The target surface covered by this nanobody combines a strand bearing aromatic and acidic side chains, the loop that follows it, and one face of a nearby helix. It belongs to a multiubiquitin domain-containing protein from Prolixibacteraceae.

Target sequence: MENLNKKDHENHGKDTKKILIEGTLYEWGEEKISFAQVITFRYGSYDPSKTYSVSYEDGPKDNREGILKAGQSVYIKNKMIFHATGGYKS

Starting nanobody: QVQLQESGGGLVQAGGSLRLSCAASGRTFGILAMGWFRQAPGKEREFVAAILLLDGTTKYVDSVKGRFTISRDNSKNTVYLEMNSLKPEDTAVYYCGASRVYSSRFYLEEYYDYWGQGTQVTVSS

Co-folded model of the target and the binder:
């Protein structure tokens, strides 16, 4: 019972971060985001037979910008920006 | 500003079935999860079932697994709770909630900022 009341003390806005995926704002409650998740949020689905490109900027200190490759995840930071293109046949 | 409207509650005998609906309207862009919570008299509100609207992932409280099914319509603005094999202990006010948070812990009530007014479900023995 006391553990449930400890969650009432926490502000859920402090436990989440806002991220941008192609200019659309999402409130994210996980530490990381995967390549497949970025594509799914960008296009509504992820088709592994197609080629996509994902990059990010304004990330955490150890990973401020870069390319997110298929099968990878990155730690997020508040207001981190993701760019996603593709859906090309490989 | 999101409005949630529940429907489908009522009185039913034990073993019976009900289907609850929750329709979201207003600024629904960015709603990422919808779920059902219930509150029986003298108890705290508890999680029942929820769905991540983009990919259809669901979660259920253990006591309703195999009896209740949450689903969404194609617009992703309406969710349903099919309740089968109802028991007297399922009696409660059922509240629909909506969340703008993406999380694997979408069963946590604290992530839900929008709530309906509730619909009474009463299961007689």
């Amino acid at each position: 019972m006391e553990n449930l009341n400890k969650k009432d003390h926490e502000n859920h806005g402090k436990d989440t971060k806002k991220i941008l995926i192609e200019g659309t704002l999402y409130e994210w409650g996980e530490e990381k985001i995967s390549f497949a998740q970025v594509i799914t949020f960008r296009y509504g689905s992820y088709d592994p037979s197609k080629t996509y490109s994902v990059s990010y900027e304004d990330g955490p200190k150890d990973n401020r910008e870069g390319i997110l490759k298929a099968g990878q995840s990155v730690y997020i930071k508040n207001k981190m920006i993701f760019h996603a293109t593709g859906g090309y046949k490989s | 500003q999101v409005q949630l409207q529940e429907s489908g509650g009522g009185l039913v005998q034990a073993g019976g079935s009900l289907r609850l609906s929750c329709a979201a309207s207003g600024r629904t862009f960015g709603i990422l999860a919808m779920g059902w919570f219930r509150q029986a008299p003298g108890k705290e509100r508890e999680f029942v079932a929820a769905i991540l609207l983009l990919d259809g992932t669901t979660k259920y409280v253990d006591s309703v697994k195999g009896r209740f099914t949450i689903s969404r319509d194609n617009s992703k603005n309406t969710v349903y709770l099919e309740m089968n094999s109802l028991k007297p202990e399922d009696t409660a006010v059922y509240y629909c909630g909506a969340s703008r948070v993406y999380s694997s812990r979408f069963y946590l009530e604290e992530y839900y900022d929008y709530w309906g007014q509730g619909t009474q479900v009463t299961v007689s023995s």

All structures and effects described here are predictions from a structural model, plausible but untested by experiment. Residues are numbered sequentially along each chain, without an antibody numbering scheme. Each mutant of the binder is made from, and compared with, the best design so far, called the reference.

## Mutant 1: Arg105Asp

Problem: Would Arg105Asp strengthen how the binder grips the target?

Solution: No, it weakens the predicted grip. Neither residue at this CDR3 position keeps a steady contact with the target, yet the binder shifts. Reversing a positive charge may be unfavorable near an acidic surface, though no direct contact shows this. The starting design remains the reference.

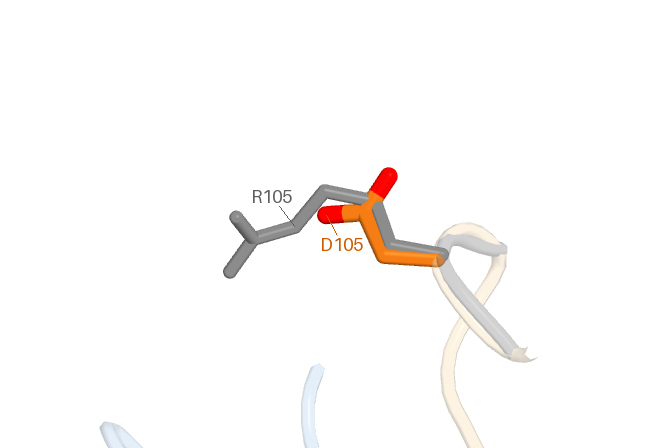
Arg105Asp, with the old binder laid onto the new pose: the old side chain is gray, the new one orange, and target residues, blue in other close-ups, are too distant to draw. Here and below, any dashes link polar atoms that lie close in one sampled model; a bond that most other predictions lack is treated as absent in the text.

## Mutant 2: Arg100Ile

Problem: Can you tell me whether Arg100Ile tends to improve or spoil binding?

Solution: It tends to spoil predicted binding, so we keep arginine. Arg100 in CDR3 only grazes target Glu27, but with isoleucine the binder has no reliable placement. The arginine may supply a helpful charge or support the shape of the loop.

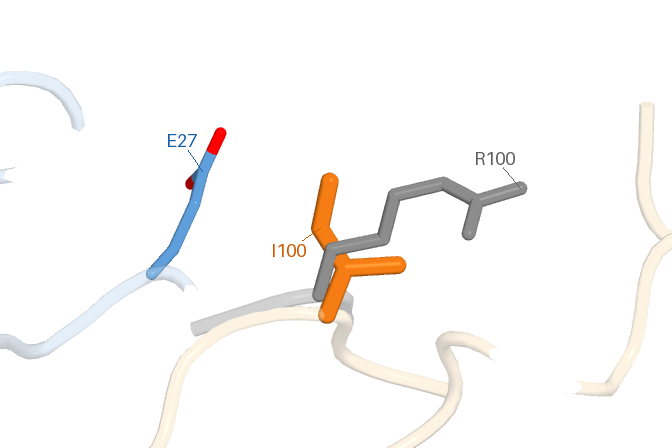
Arg100Ile beside target Glu27.

## Mutant 3: Val101Gln/Leu108Trp/Asp113Ser

Problem: Is Val101Gln/Leu108Trp/Asp113Ser predicted to improve on the reference?

Solution: No, it is a large step backward, and we keep none of it. In the reference CDR3, Val101 rests against target Glu27, Asp113 hydrogen-bonds to target His12, and Leu108 has no stable partner. The mutant cannot be placed with confidence, and we cannot assign the damage to any one mutation.

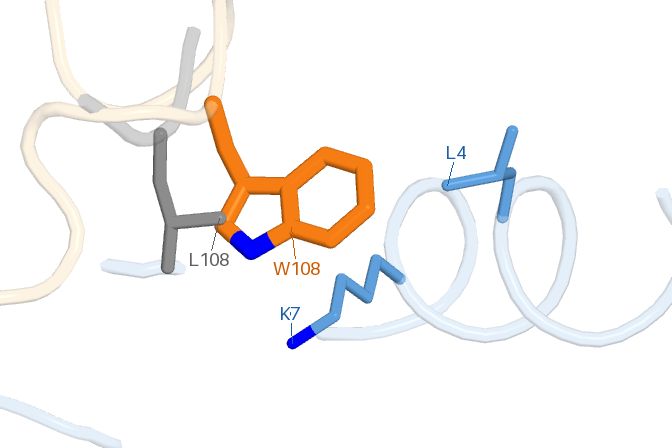
Leu108Trp, laid onto the earlier pose, with target Leu4 and Lys7.

## Mutant 4: Tyr102Trp/Leu108Gln/Tyr111Ser

Problem: Does Tyr102Trp/Leu108Gln/Tyr111Ser improve binding, or is it a liability?

Solution: It is a severe predicted liability, and the reference stands. Tyr102 in CDR3 pairs its backbone with those of target Glu27 and Gly29, lies against target Trp28 and Glu30, and hydrogen-bonds to target Gln37. Binder Tyr111 leans on target His12 and Thr16. The mutant finds no convincing pose. Disturbing the well-connected Tyr102 is a plausible cause, but the other two mutations may contribute.

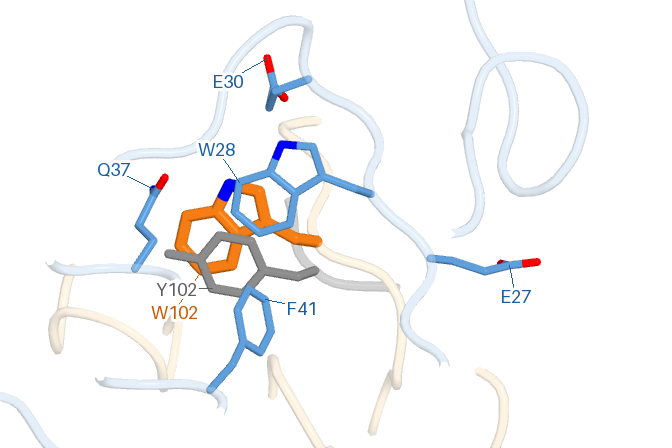
Tyr102Trp among target Glu27, Trp28, Glu30, Gln37 and Phe41.

## Mutant 5: Glu110Asp

Problem: Does Glu110Asp cost us anything in binding?

Solution: Yes, predicted binding falls, and we discard it. Glu110 in CDR3 sits near target Asp15, another negative charge. Aspartate keeps that charge on a shorter side chain, so it may leave the repulsion unresolved. The mutant's placement is too uncertain to show why it does worse.

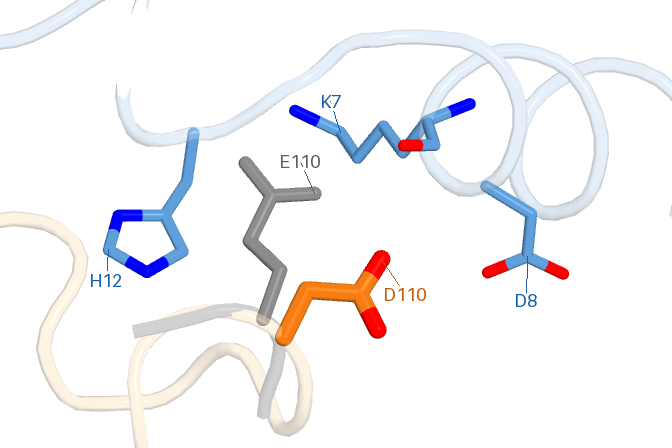
Glu110Asp, laid onto the earlier pose, with target Lys7, Asp8 and His12.

## Mutant 6: Ser104His

Problem: Does Ser104His bind the target less well than the reference?

Solution: No, it is predicted to bind about as well. Ser104 in CDR3 hydrogen-bonds to target Glu30 through both backbone and side chain. Histidine keeps the backbone bond and exchanges the other for packing against Glu30, apparently an even trade. Serine stays.

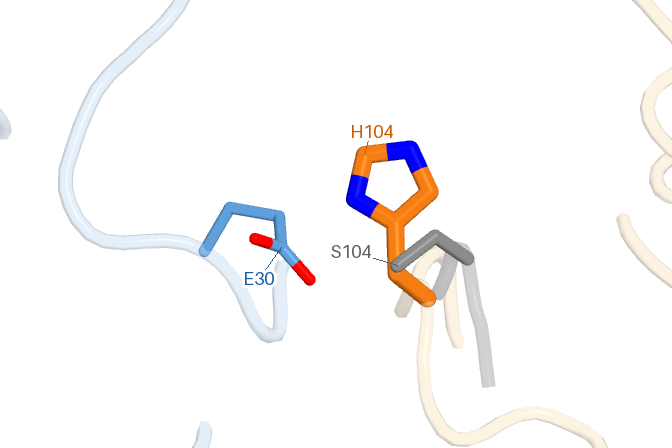
Ser104His next to target Glu30.

## Mutant 7: Arg100Val

Problem: Would Arg100Val strengthen the binder's grip?

Solution: No, it greatly weakens the modelled grip, and arginine stays. Where binder Arg100 brushes target Glu27 in the reference, valine leaves no dependable pose. Both valine and isoleucine are uncharged and branch near the backbone, so either property might be at fault.

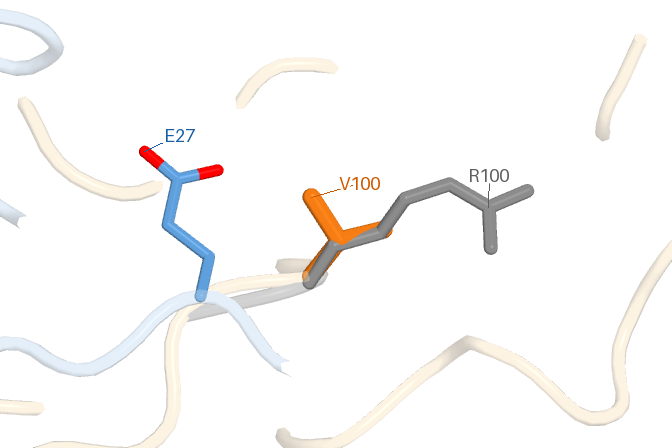
Arg100Val, laid onto the earlier pose, with target Glu27.

## Mutant 8: Tyr102Leu

Problem: Would you say Tyr102Leu tends to improve or spoil binding?

Solution: It is predicted to spoil binding badly, and we drop it. Leucine has neither the flat ring that tyrosine offers near target Trp28 nor a hydroxyl for target Gln37, and no trustworthy pose emerges. Its backbone could in principle still pair with the target, which suggests that the side chain itself matters.

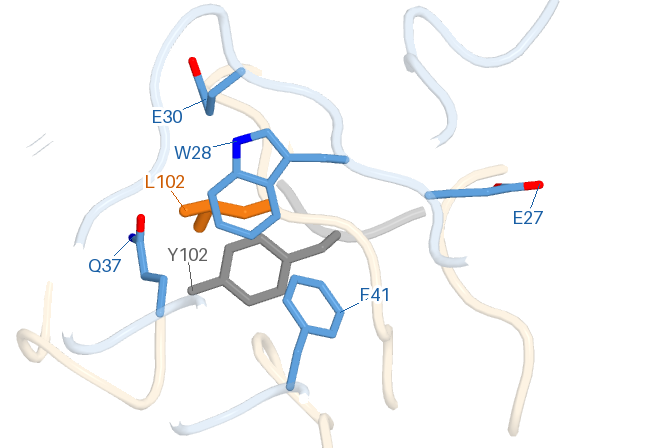
Tyr102Leu with target Glu27, Trp28, Glu30, Gln37 and Phe41.

## Mutant 9: Gly30Asn

Problem: Do you expect Gly30Asn to be an improvement on the reference?

Solution: Yes, it is a predicted improvement and becomes the reference. Gly30 in CDR1 has no lasting target contact, whereas asparagine lightly touches target Leu25 and the binder repositions. So faint a contact hardly explains the gain; replacing a flexible glycine may also steady the loop.

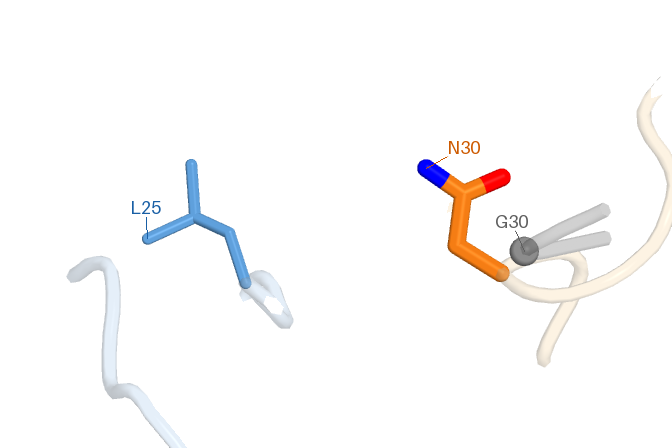
Gly30Asn near target Leu25.

## Mutant 10: Leu54Ile/Thr57Ile/Glu110Gly

Problem: Does Leu54Ile/Thr57Ile/Glu110Gly improve binding, or is it a liability?

Solution: It improves computed binding, and all three mutations enter the reference. In CDR2, Ile54 meets target Thr40 and Phe41 as leucine does, while position 57 has no steady contact before or after. In CDR3, glycine gives up the light touch of Glu110 on target His12.

The pose moves, costing binder Arg105 a salt bridge that it makes with target Asp15 in the previous reference, and binder Tyr111 its packing against target His12. These contacts do not explain the gain. Removing a negative charge may help, but that mutation is not tested alone.

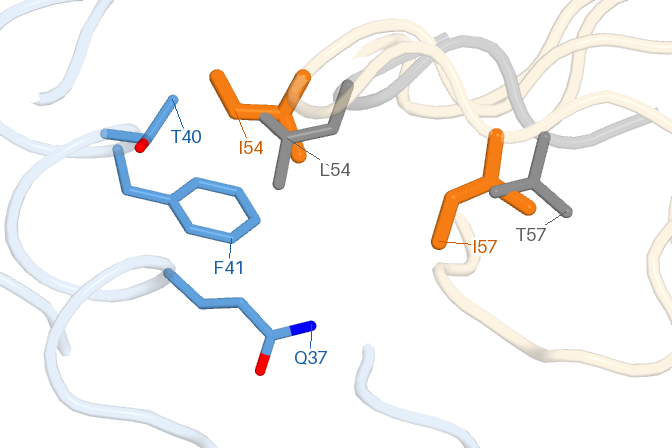
Leu54Ile/Thr57Ile with target Gln37, Thr40 and Phe41.

## Mutant 11: Ala33Gly

Problem: Does Ala33Gly cost us any binding?

Solution: There is no evident cost; predicted binding holds. Neither residue at this CDR1 position engages the target steadily, so the methyl group seems to matter little to the interface. With nothing gained, we retain alanine.

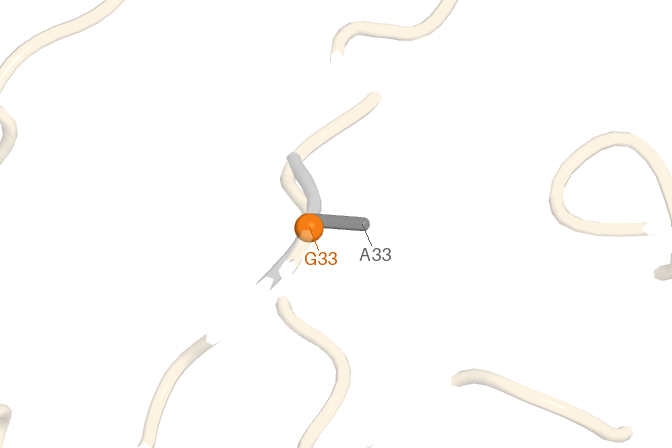
Ala33Gly, with no target residue close enough to draw.

## Mutant 12: Ile54Leu

Problem: Does Ile54Leu bind less well than the reference?

Solution: No, it is predicted to bind better, and it becomes the reference. The restored leucine keeps target Thr40 and Phe41 and, in an adjusted pose, also reaches target Trp28 and Gln37. Binder Asp55 gains a hydrogen bond to that same Gln37.

Leucine branches farther from the backbone than isoleucine, which may fit this partly aromatic patch better. The result also suggests that the gain in mutant 10 comes from Thr57Ile, Glu110Gly or both, and those two remain.

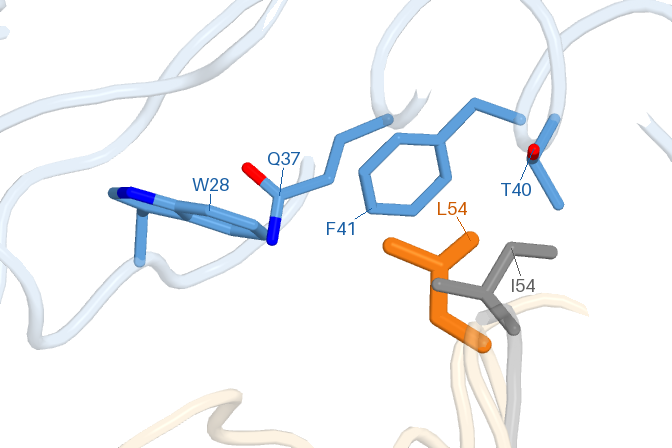
Ile54Leu with target Trp28, Gln37, Thr40 and Phe41.

## Mutant 13: Arg105His

Problem: Would Arg105His tighten the binder's hold on the target?

Solution: No, it sharply weakens the predicted hold, so we keep arginine. Neither residue contacts the target consistently here, but the pose changes. Binder Phe29 leaves target Thr24, binder Leu54 leaves target Trp28, and binder Asp55 loses its bond to target Gln37. Histidine is mostly neutral, so this result and Arg105Asp both fit a preference for positive charge.

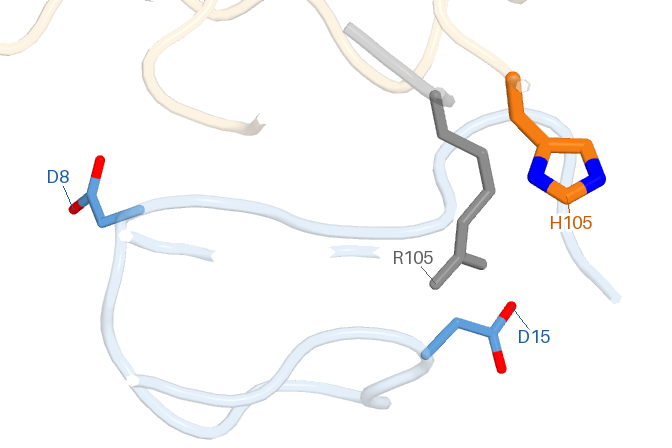
Arg105His with target Asp8 and Asp15.

## Mutant 14: Asp55Gln/Ser104Thr/Tyr111Arg

Problem: Can you tell me whether Asp55Gln/Ser104Thr/Tyr111Arg tends to improve or spoil binding?

Solution: It tends to spoil modelled binding, and the reference is unchanged. Gln55 packs against target Phe41 in place of the aspartate's bond to target Gln37. Thr104 preserves both bonds to target Glu30 and adds packing. Arg111 forms a salt bridge with target Asp15, whereas tyrosine only skims target His12.

As the binder moves, its Leu54, Tyr102 and Ser103 gain contacts with target Gly44, Phe41 and Glu30, respectively. However, Leu54 loses target Trp28 and Gln37, and binder Phe29 loses target Thr24. The losses appear to outweigh the additions, though no single mutation can be blamed.

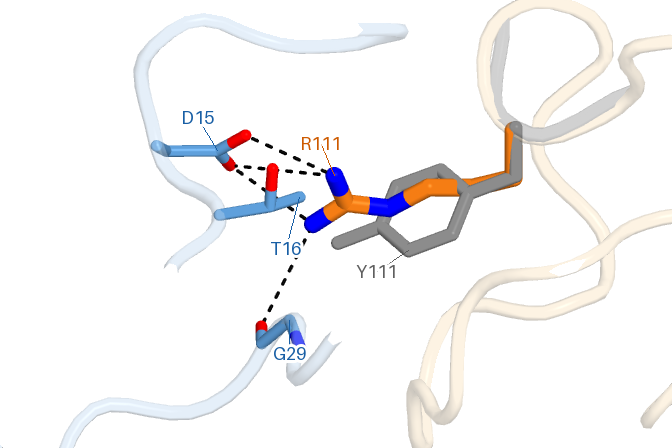
Tyr111Arg with target Asp15, Thr16 and Gly29, the old binder laid onto the new pose.

## Mutant 15: Tyr102Phe

Problem: Is Tyr102Phe predicted to be an improvement on the reference?

Solution: No, it is a long step backward, and tyrosine stays. Phenylalanine retains the backbone bonds to target Glu27 and Gly29 and lies against target Trp28, Gln37 and Phe41, but loses the hydrogen bond to Gln37 and the packing against target Glu30. Binder Leu54 also parts from Trp28 and Gln37, and binder Asp55 from Gln37. Only a hydroxyl is removed, so it probably helps organize this whole cluster.

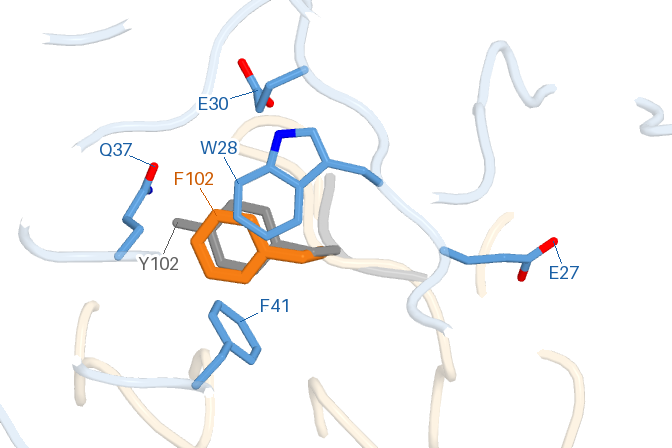
Tyr102Phe among target Glu27, Trp28, Glu30, Gln37 and Phe41.

## Mutant 16: Tyr111Trp

Problem: Does Tyr111Trp improve binding, or is it a liability?

Solution: It is a major liability in the prediction, and we reject it. Tyr111 in CDR3 scarcely reaches target His12, while tryptophan settles against target Asn11, Lys14 and Thr16. The pose shifts, separating binder Phe29 from target Thr24 and binder Leu54 from target Trp28 and Gln37. The larger ring may draw the binder away from more valuable contacts.

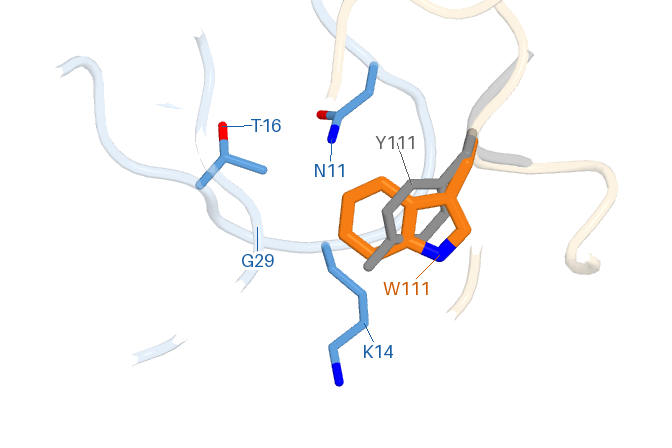
Tyr111Trp with target Asn11, Lys14, Thr16 and Gly29, the old binder laid onto the new pose.

## Mutant 17: Ile31Leu

Problem: Does Ile31Leu cost us anything in binding?

Solution: No, it gains predicted binding and becomes the reference. Neither side chain at this CDR1 position has a steady target partner, so the contacts offer no explanation. An effect on loop shape is possible.

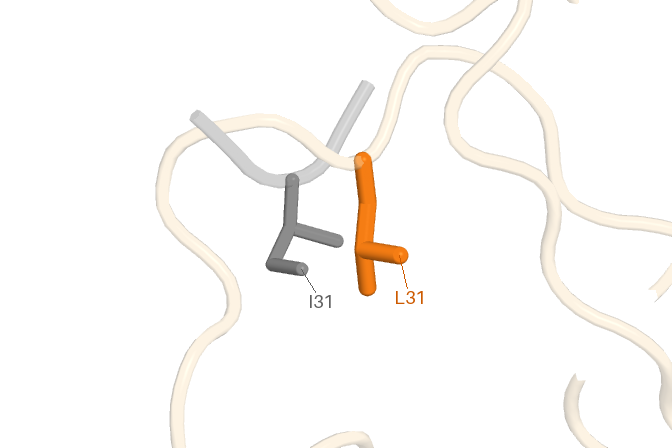
Ile31Leu, with no target residue near enough to show.

## Mutant 18: Tyr102Asp

Problem: Does Tyr102Asp bind less well than the reference?

Solution: Yes, it is predicted to bind far less well, so tyrosine remains. The mutant has no credible pose. Aspartate removes the ring beside target Trp28, is probably too short to reach target Gln37, and would bring a negative charge near target Glu27 and Glu30.

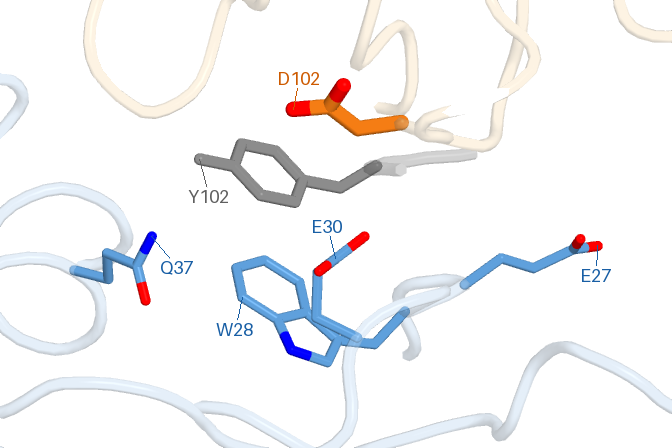
Tyr102Asp, laid onto the earlier pose, with target Glu27, Trp28, Glu30 and Gln37.

## What the target wants

The best design overall is mutant 17, which carries Gly30Asn/Ile31Leu/Thr57Ile/Glu110Gly relative to the start. It is predicted to bind far better than the starting nanobody, with a confidently modelled interface.

Final sequence: QVQLQESGGGLVQAGGSLRLSCAASGRTFNLLAMGWFRQAPGKEREFVAAILLLDGITKYVDSVKGRFTISRDNSKNTVYLEMNSLKPEDTAVYYCGASRVYSSRFYLEGYYDYWGQGTQVTVSS

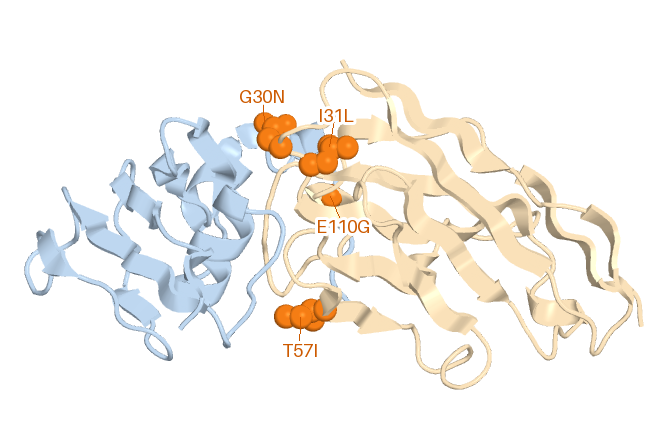
The whole final complex, with the target pale blue, the binder pale orange, and side chains that differ from the start as orange spheres.

The predictions favor tyrosine at binder position 102, with its backbone paired to target Glu27 and Gly29, its ring against target Trp28 and its hydroxyl bonded to target Gln37. Beside it, they favor leucine at 54 to cover target Trp28, Gln37, Thr40 and Phe41, with binder Asp55 also bonding to Gln37.

Around this core, binder Val101 rests on target Glu27, and position 104 bonds to target Glu30 with either serine or histidine. In CDR1, Phe29 covers target Thr24, Asn30 and Leu32 meet target Tyr26, and Leu32 also reaches target Phe41. The binder's framework Lys76 bonds to the backbone of target Gly44.

The predictions also favor leucine at binder position 31 and arginines at 100 and 105, despite little direct contact. They argue against replacing Tyr102, even with phenylalanine, against aspartate at 105 or 110, and against new contacts at 111 that come at the expense of the packing around target Trp28 and Gln37.